# Side-chain variants of a minibinder against a Chloroflexota DUF385 protein

A lone tryptophan stands out in the binding site of the target, a DUF385 domain-containing protein from a Chloroflexota bacterium. It lies on a strand, and the site also takes in a leucine-rich helix, several loops and the N-terminal segment. Each structure and effect reported here rests on a computed prediction of the interface, not on measurement.

Target sequence: MGLRVGNGLLTRLVRGGIGPKAMRLVTVRGRTTGKEYSTPIWLVEQADGRYWVAVFGETNTVRNARAAGRVTLSRGAVRDDVRLREVPVSERVPFLRARIGLGGSRILRPYFDATSQSSDADFAAIGPEHAVFKLERV

Starting binder sequence: PTDAELQLEDETAGVGPGEYKKVSREFLKRQIVIFEEQLVGLKKSDPEHYKKYSAELKKEAADIAAQLQ

Co-folded model of the target and the binder:
């Protein structure tokens, strides 16, 4: 009798390659069940590659991804297996700023306490709570 | 927490047509944010598909929000 979700259009569109180009489904293997779990993420593009910023904080997806060290990104017919390299807290500010610059700062505020107008010090203060992963081809 | 408990908070998809998966309140709250971000992105970069799908996406987000009330 709990809250529930079905096979929603959001996920079906990403699997069909429809919608924002930076949006991907990330699939991670559960560390005890062995099952695969999927959730949408936004890629942050930088000159040296692609990054995933955990805007909701230390979610179960982030914990499973860190334990596995690898995830699968998918959009449309393309699957891309990537290794995660966690960015040290002291280096996160540019990635946090880039992520919130994609938009949605108001609706993200309960989770991500910064906006496009925030100072570097403000971003540094939330840095420990928001993992940043470089996504490297396997 | 077990992987099953972890999954209740983070699963966004992976069920077949007509199937449902139990999820946490926090998962549903994050889903609403993800829907809003997808809608903004479609409107900005893909207006044809925004026209085609936005009403259904908005309805799904509203149905999720109704579960939280």
């Amino acid at each position: 009798m709990g809250l529930r979700v079905g096979n929603g259009l959001l996920t079906r569109l990403v699997r069909g390659g429809i919608g924002p180009k930076a949006m991907r489904l990330v699939t991670v293997r559960g560390r005890t069940t062995g099952k695969e779990y999927s959730t949408p993420i936004w890629l942050v593009e930088q000159a040296d590659g692609r990054y995933w910023v955990a805007v909701f904080g230390e979610t179960n997806t982030v914990r499973n991804a860190r334990a596995a060290g690898r995830v699968t990104l998918s959009r449309g017919a393309v699957r891309d297996d990537v290794r995660l390299r966690e960015v040290p807290v002291s280096e996160r500010v540019p990635f946090l700023r880039a992520r919130i610059g994609l938009g949605g700062s108001r609706i993200l505020r309960p989770y991500f306490d910064a906006t496009s107008q925030s100072s570097d010090a403000d971003f540094a203060a939330i840095g420990p709570e928001h993992a940043v992963f470089k996504l490297e081809r396997v | 927490p077990t992987d099953a408990e972890l999954q209740l908070e983070d699963e966004t998809a992976g069920v077949g047509p007509g199937e449902y998966k139990k999820v946490s309140r926090e998962f549903l709250k994050r889903q609403i944010v993800i829907f809003e971000e997808q809608l903004v992105g479609l409107k900005k970069s893909d207006p044809e598909h925004y026209k085609k799908y936005s009403a259904e996406l908005k309805k799904e987000a509203a149905d999720i929000a109704a579960q939280l009330q």

The binder has 69 residues and three helices. At the start, helix 1 lies against target Y37 and N60, helix 2 runs from target L3 past F56 and W42 to G19, and helix 3 covers target L9, L10 and L13. Each variant is made from, and compared with, the best design so far, called the reference. Mutations always refer to the binder.

Variant 1. With E9D and Q38F together, predicted binding is improved. In helix 2, Q38 touches target L10 and M23, while F38 also reaches L13, V14, G19 and P20, a largely nonpolar patch that plausibly suits an aromatic ring better than an amide. In helix 1, D9 forms a hydrogen bond to target N60, which E9 only grazes. Their separate contributions are unknown, and both mutations enter the reference.

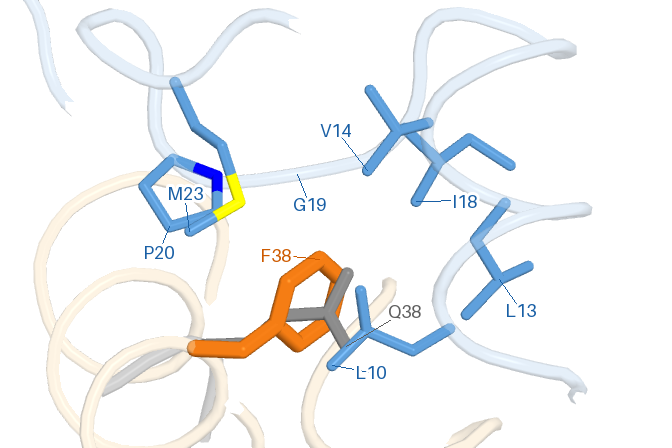
Q38F, with the old side chain in gray, the new one in orange, and target L10, L13, V14, I18, G19, P20 and M23 in blue. In every panel, a dashed line is a polar contact in that particular model; the text goes by what most predictions agree on, which may be fewer bonds.

Variant 2. E37F leaves predicted binding unchanged. The helix 2 glutamate makes a hydrogen bond to target W42 and a salt bridge with target R99. Phenylalanine gives up both, but stays against target W42, I107 and L108 and adds G104. Nonpolar contact may compensate for the lost polar bonds. The reference keeps E37.

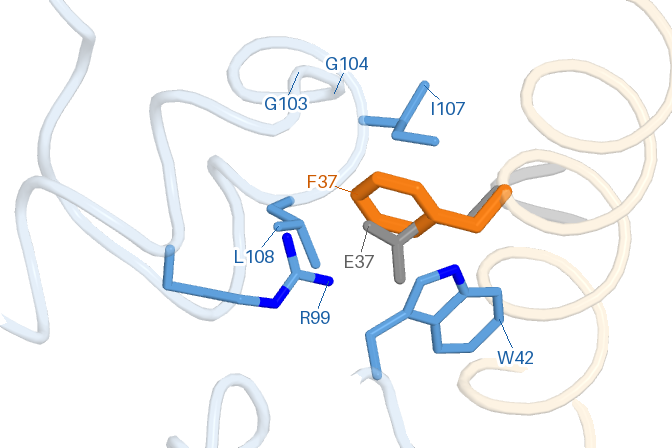
E37F among target W42, R99, G104, I107 and L108.

Variant 3. I34V, in helix 2, comes out level with the reference in the prediction. Valine, one carbon smaller, still meets target P40 and F56 but no longer reaches L10. Elsewhere, binder E11 gains contact with target Y37, and binder T12 forms a backbone hydrogen bond with target S38. The L10 contact appears dispensable or offset, and I34 stays.

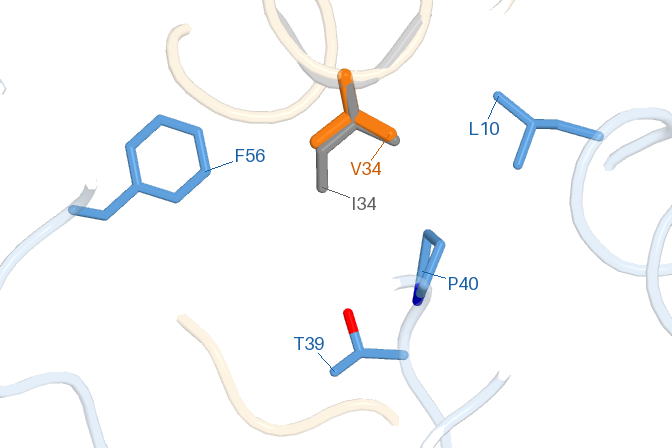
I34V beside target L10, T39, P40 and F56.

Variant 4. Combining E37K and S45T in helix 2 makes the modelled interaction neither stronger nor weaker. Lysine replaces the salt bridge to target R99 with a close approach of like charges, yet it lies along target W42 and L108 and bonds to the backbone of G103, which may offset the repulsion. T45 loses the faint contact of serine with target G19, P20 and K21. Neither mutation is kept.

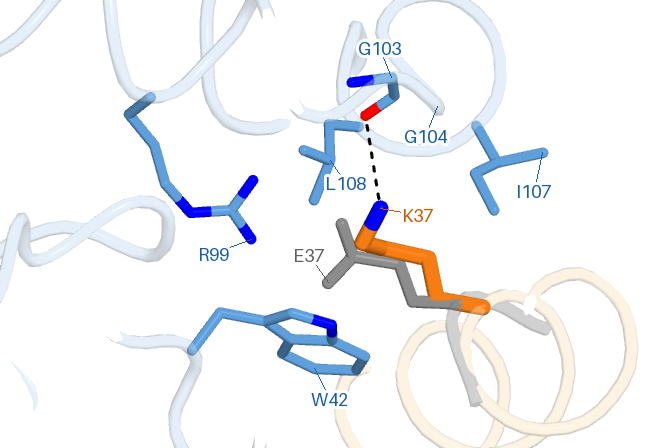
E37K with target W42, R99, G103, I107 and L108.

Variant 5. S45E comes out ahead in the prediction. Where serine only skims the target loop from G19 to K21, glutamate rests against P20 and accepts a hydrogen bond from the K21 backbone. Its greater reach probably lets this end of helix 2 engage the loop. Binder E11 and T12 also gain contacts with target Y37 and S38, though these appear in variant 3 without benefit. S45E joins the reference.

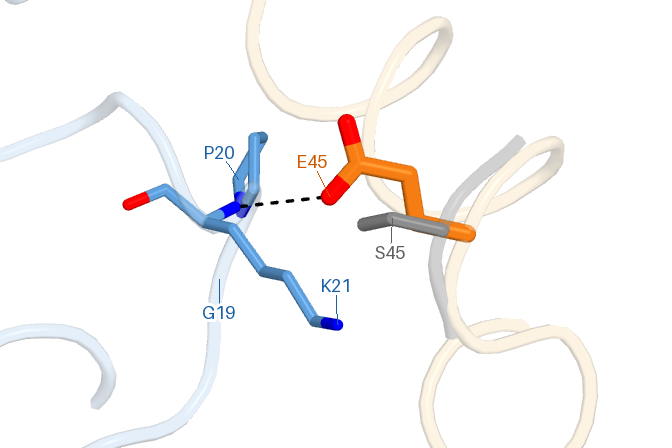
S45E at target loop residues G19, P20 and K21.

Variant 6. After F35I in helix 2, predicted binding is unchanged. Both side chains touch target L10, suggesting that this contact does not need a ring. Nearby, binder F38 loses target V14 and binder L57 loses target L13, while binder A13 picks up target Y37. F35 is retained.

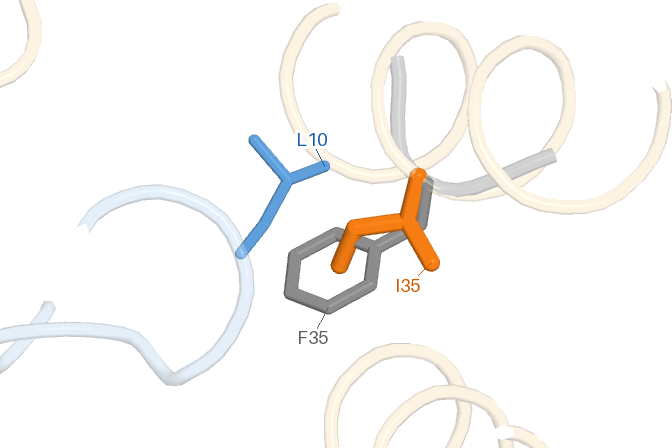
F35I next to target L10.

Variant 7. V23F is predicted neither to boost nor to diminish binding. Near the start of helix 2, valine contacts target L3, R4 and V5 and shares a backbone hydrogen bond with L3. The bulkier phenylalanine holds only R4 and V5. Binder V15 also leaves target G6 and N7, while binder Y53 meets target L9. The contacts do not explain why the losses are tolerated, and the mutation is dropped.

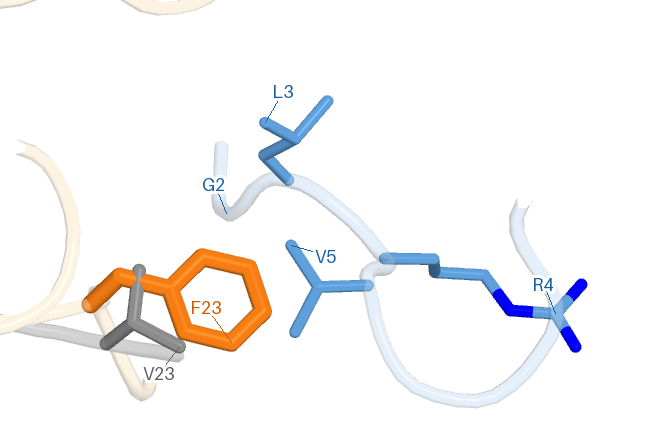
V23F along target G2, L3, R4 and V5.

Variant 8. With R25V in helix 2, the modelled interaction holds steady. The long arginine side chain leans on target L3, which valine scarcely reaches. Hydrogen bonds from binder D10 and T12 to the target backbone also disappear, so none of these contacts seems decisive. The reference keeps R25.

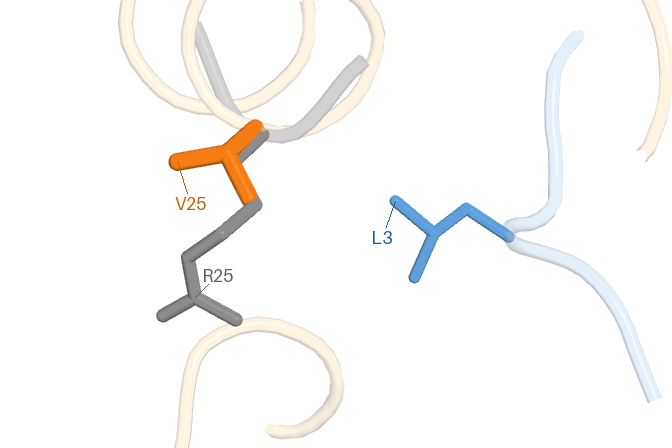
R25V near target L3.

Variant 9. V33A has no clear effect on predicted binding. Valine in helix 2 touches the rings of target F56 and Y111, and alanine keeps only F56. The backbone bond between binder T12 and target S38 is also lost. A methyl group appears sufficient at position 33, but the mutation is not carried forward.

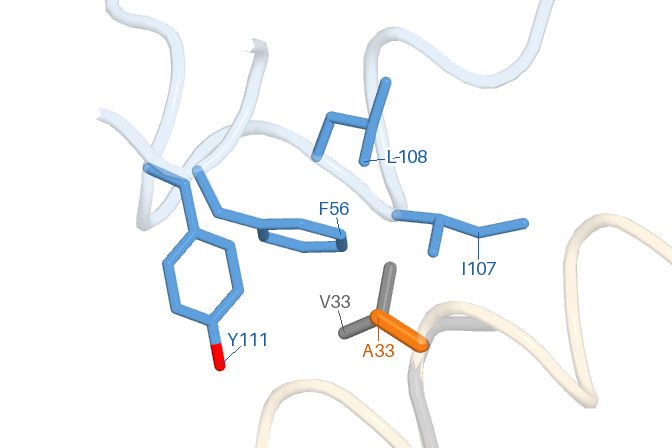
V33A with target F56, I107, L108 and Y111.

Variant 10. The pair E36Q and Q67K comes out neither ahead nor behind in the prediction. In helix 2, glutamine lies against target I107 as the similarly shaped glutamate does. In helix 3, K67 loses the hydrogen bond from Q67 to the target R4 backbone and finds no lasting partner. The binder also shifts, and its D10 and E11 give up contacts with target N60, T61 and Y37. Both mutations are set aside.

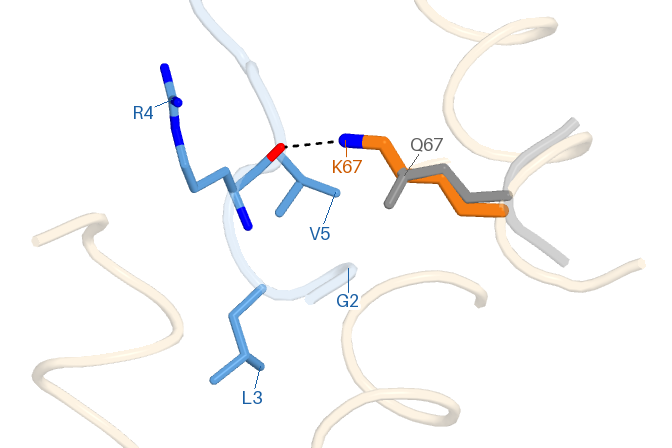
Q67K beside target G2, L3, R4 and V5.

Variant 11. L68S leaves the modelled interaction about as strong as before. At the end of helix 3, leucine only brushes target L3, so there is probably little to lose when serine makes no stable contact. Helix 1 trades hydrogen bonds to target N60 and S38 for new packing against T33 and N60. L68 stays.

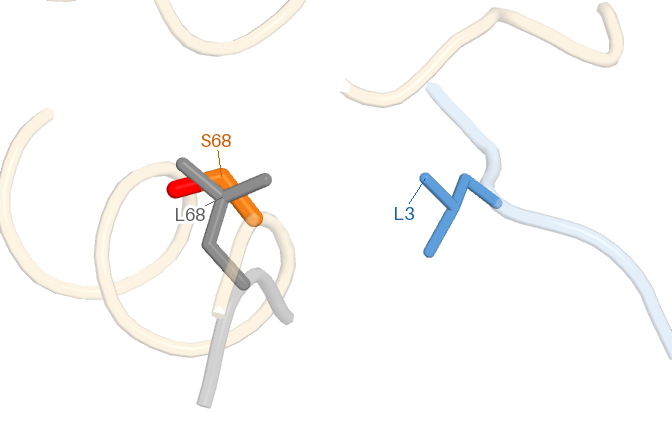
L68S and target L3.

Variant 12. Predicted binding is unchanged by E60V in helix 3. Glutamate sits against target L9 and accepts a hydrogen bond from its backbone, a common arrangement near the first turn of a helix. Valine cannot form that bond and only grazes target N7. The bond apparently adds little here, and the reference is unaltered.

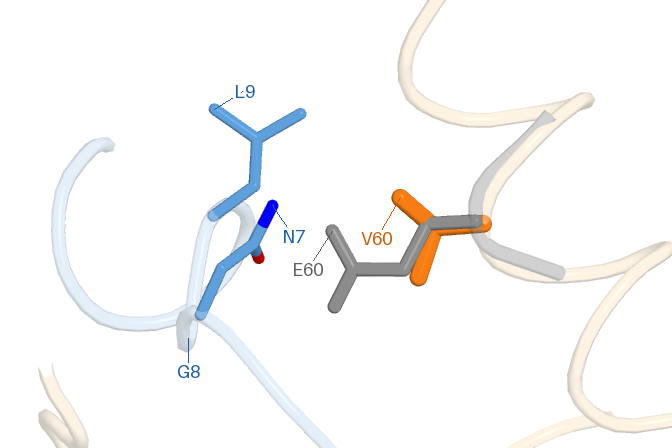
E60V near target N7, G8 and L9.

Variant 13. T12H, in helix 1, ties with the reference in the prediction. Threonine bonds to the target S38 backbone through both its hydroxyl and its own backbone, whereas histidine has only a glancing contact with target N60. Binder V15 and E37 also shed some packing. The result fits the way the S38 bond comes and goes in other variants without consequence. T12 is retained.

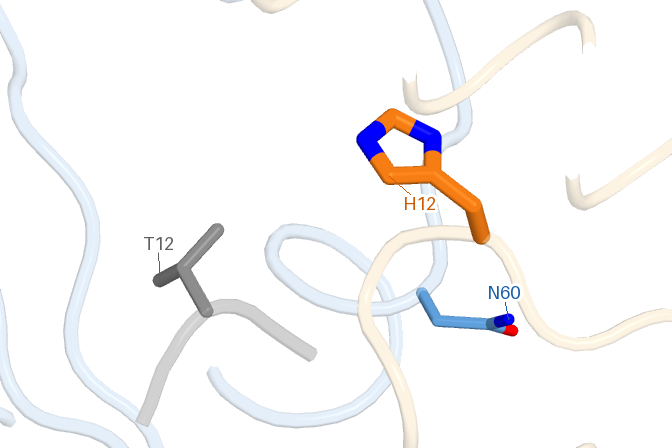
T12H near target N60, with the old binder laid onto the new pose.

Variant 14. F27Y makes no clear difference to predicted binding. The helix 2 phenylalanine rests on target V5, while tyrosine, with its added hydroxyl, is only marginally in contact. Binder E37 also loses target I107. Looser packing at V5 seems tolerable, and F27 remains in the reference.

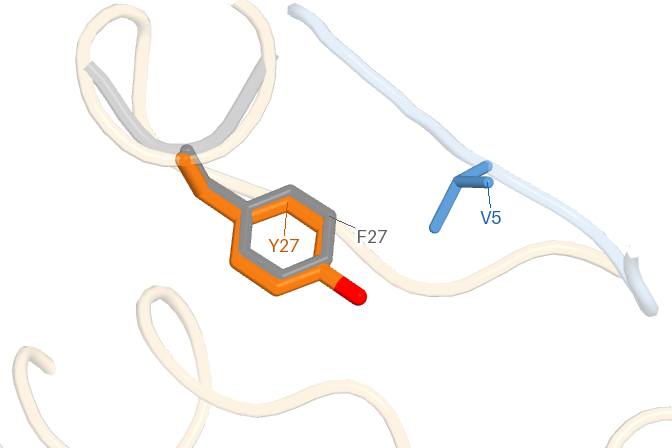
F27Y next to target V5.

Variant 15. When L6I and D9A are combined in helix 1, predicted binding is unchanged. Position 6 bonds to target N60 through its backbone, which isoleucine does too. D9 has only a faint contact with N60 in this reference, and alanine has no steady one. This hints that F38 matters more than D9 in variant 1, without isolating it. Neither mutation is adopted.

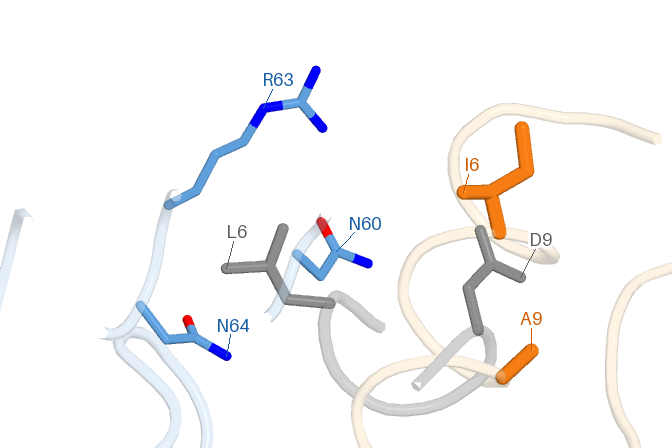
D9A and L6I with target N60, R63 and N64.

Variant 16. S24V is predicted to boost binding. Serine, early in helix 2, hardly meets target L3, whereas valine settles against it, a natural pairing of aliphatic side chains. The binder also repositions. Its D3 gains a salt bridge with target R15 and a hydrogen bond to the S38 backbone, while its D10 loses bonds to the backbone of target N60 and T61 and its E11 leaves target Y37. The gain may reflect the local contact, the rearrangement or both. S24V is carried into the reference.

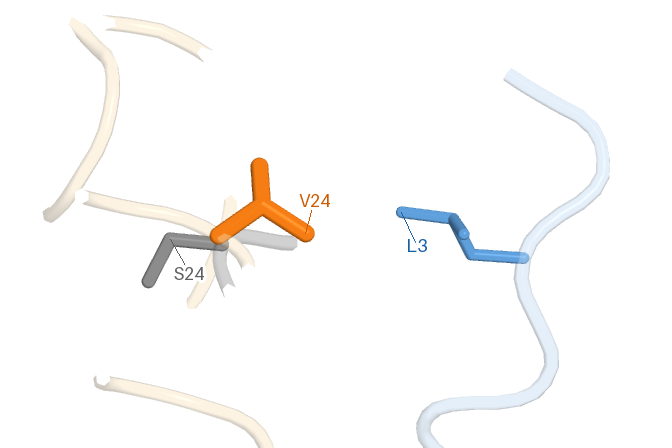
S24V beside target L3.

Variant 17. F35I, now in the presence of V24, comes out level in the prediction. Here phenylalanine contacts target N7 and L10, and isoleucine only skims L10. Binder L57 again loses target L13, while binder E60 gains contact with target G6 and a bond to the N7 backbone. As in variant 6, the ring seems dispensable, but the reference keeps it.

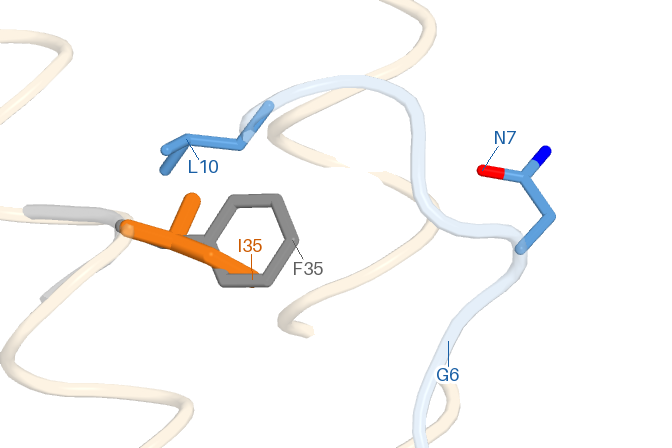
F35I with target G6, N7 and L10.

Variant 18. L6I together with Q7E leaves predicted binding unchanged. In helix 1, position 6 moves from target K35 to Y37. E7 keeps the glutamine's contact with target Y37 and its hydrogen bonds to T39 and T61, probably because threonine can donate to either an amide or a carboxylate. The binder's N-terminus gains bonds to target V5 and N7, while its D10 loses contacts with target Y37 and N60. The mutations are not kept.

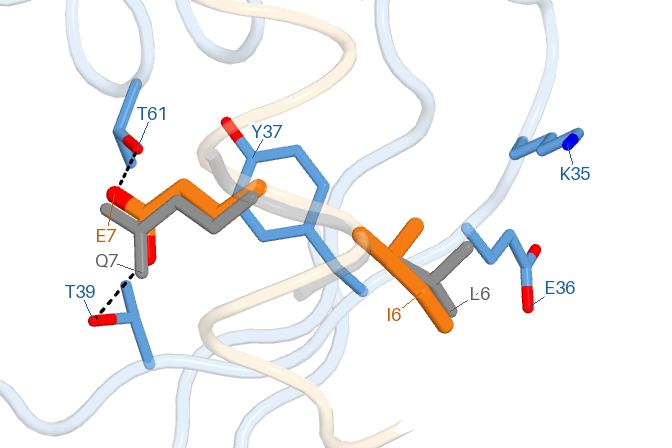
Q7E and L6I among target K35, E36, Y37, T39 and T61.

The best design overall is variant 16, which carries E9D, S24V, Q38F and S45E. It comes out far ahead of the starting design in the prediction, and its interface is modelled with confidence.

Final binder sequence: PTDAELQLDDETAGVGPGEYKKVVREFLKRQIVIFEEFLVGLKKEDPEHYKKYSAELKKEAADIAAQLQ

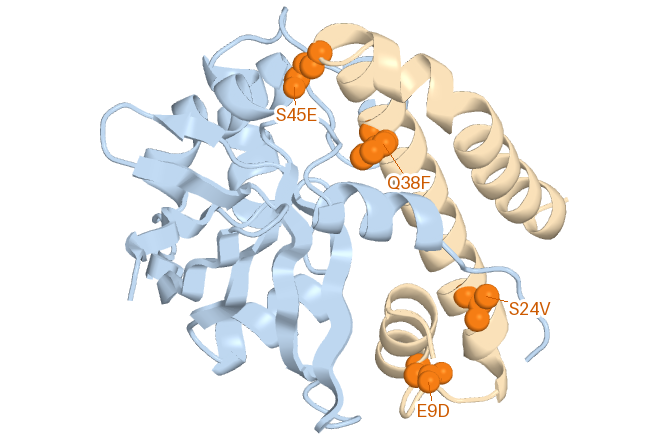
The whole final complex, with the target in pale blue, the binder in pale orange and the side chains that differ from the start as orange spheres.

The predictions favor a binder whose helix 2 covers the target's nonpolar patches and reaches the adjoining loop. They favor a small aliphatic side chain such as valine at position 24, against target L3, and a long hydrogen-bond acceptor such as glutamate at 45, for the target K21 backbone. A large hydrophobic ring at 38 appears to suit the patch around target L10, L13 and M23, although it is tested only alongside E9D. Binder R30, against target F56 and Y111, and binder Y53 and L57, against the leucine-rich helix, also form part of the interface but are never varied.

Other positions are permissive in the predictions. Binder positions 33, 34 and 35 accept smaller nonpolar residues, and position 37 accepts glutamate, phenylalanine or lysine, all of which lie against target W42. The hydrogen bonds of helix 1 rearrange readily and are a poor guide to predicted binding. No variant comes out clearly behind, so the evidence on what to avoid is limited to the residues that were replaced: short polar serines that fall short of the target at 24 and 45, and probably a polar amide at 38.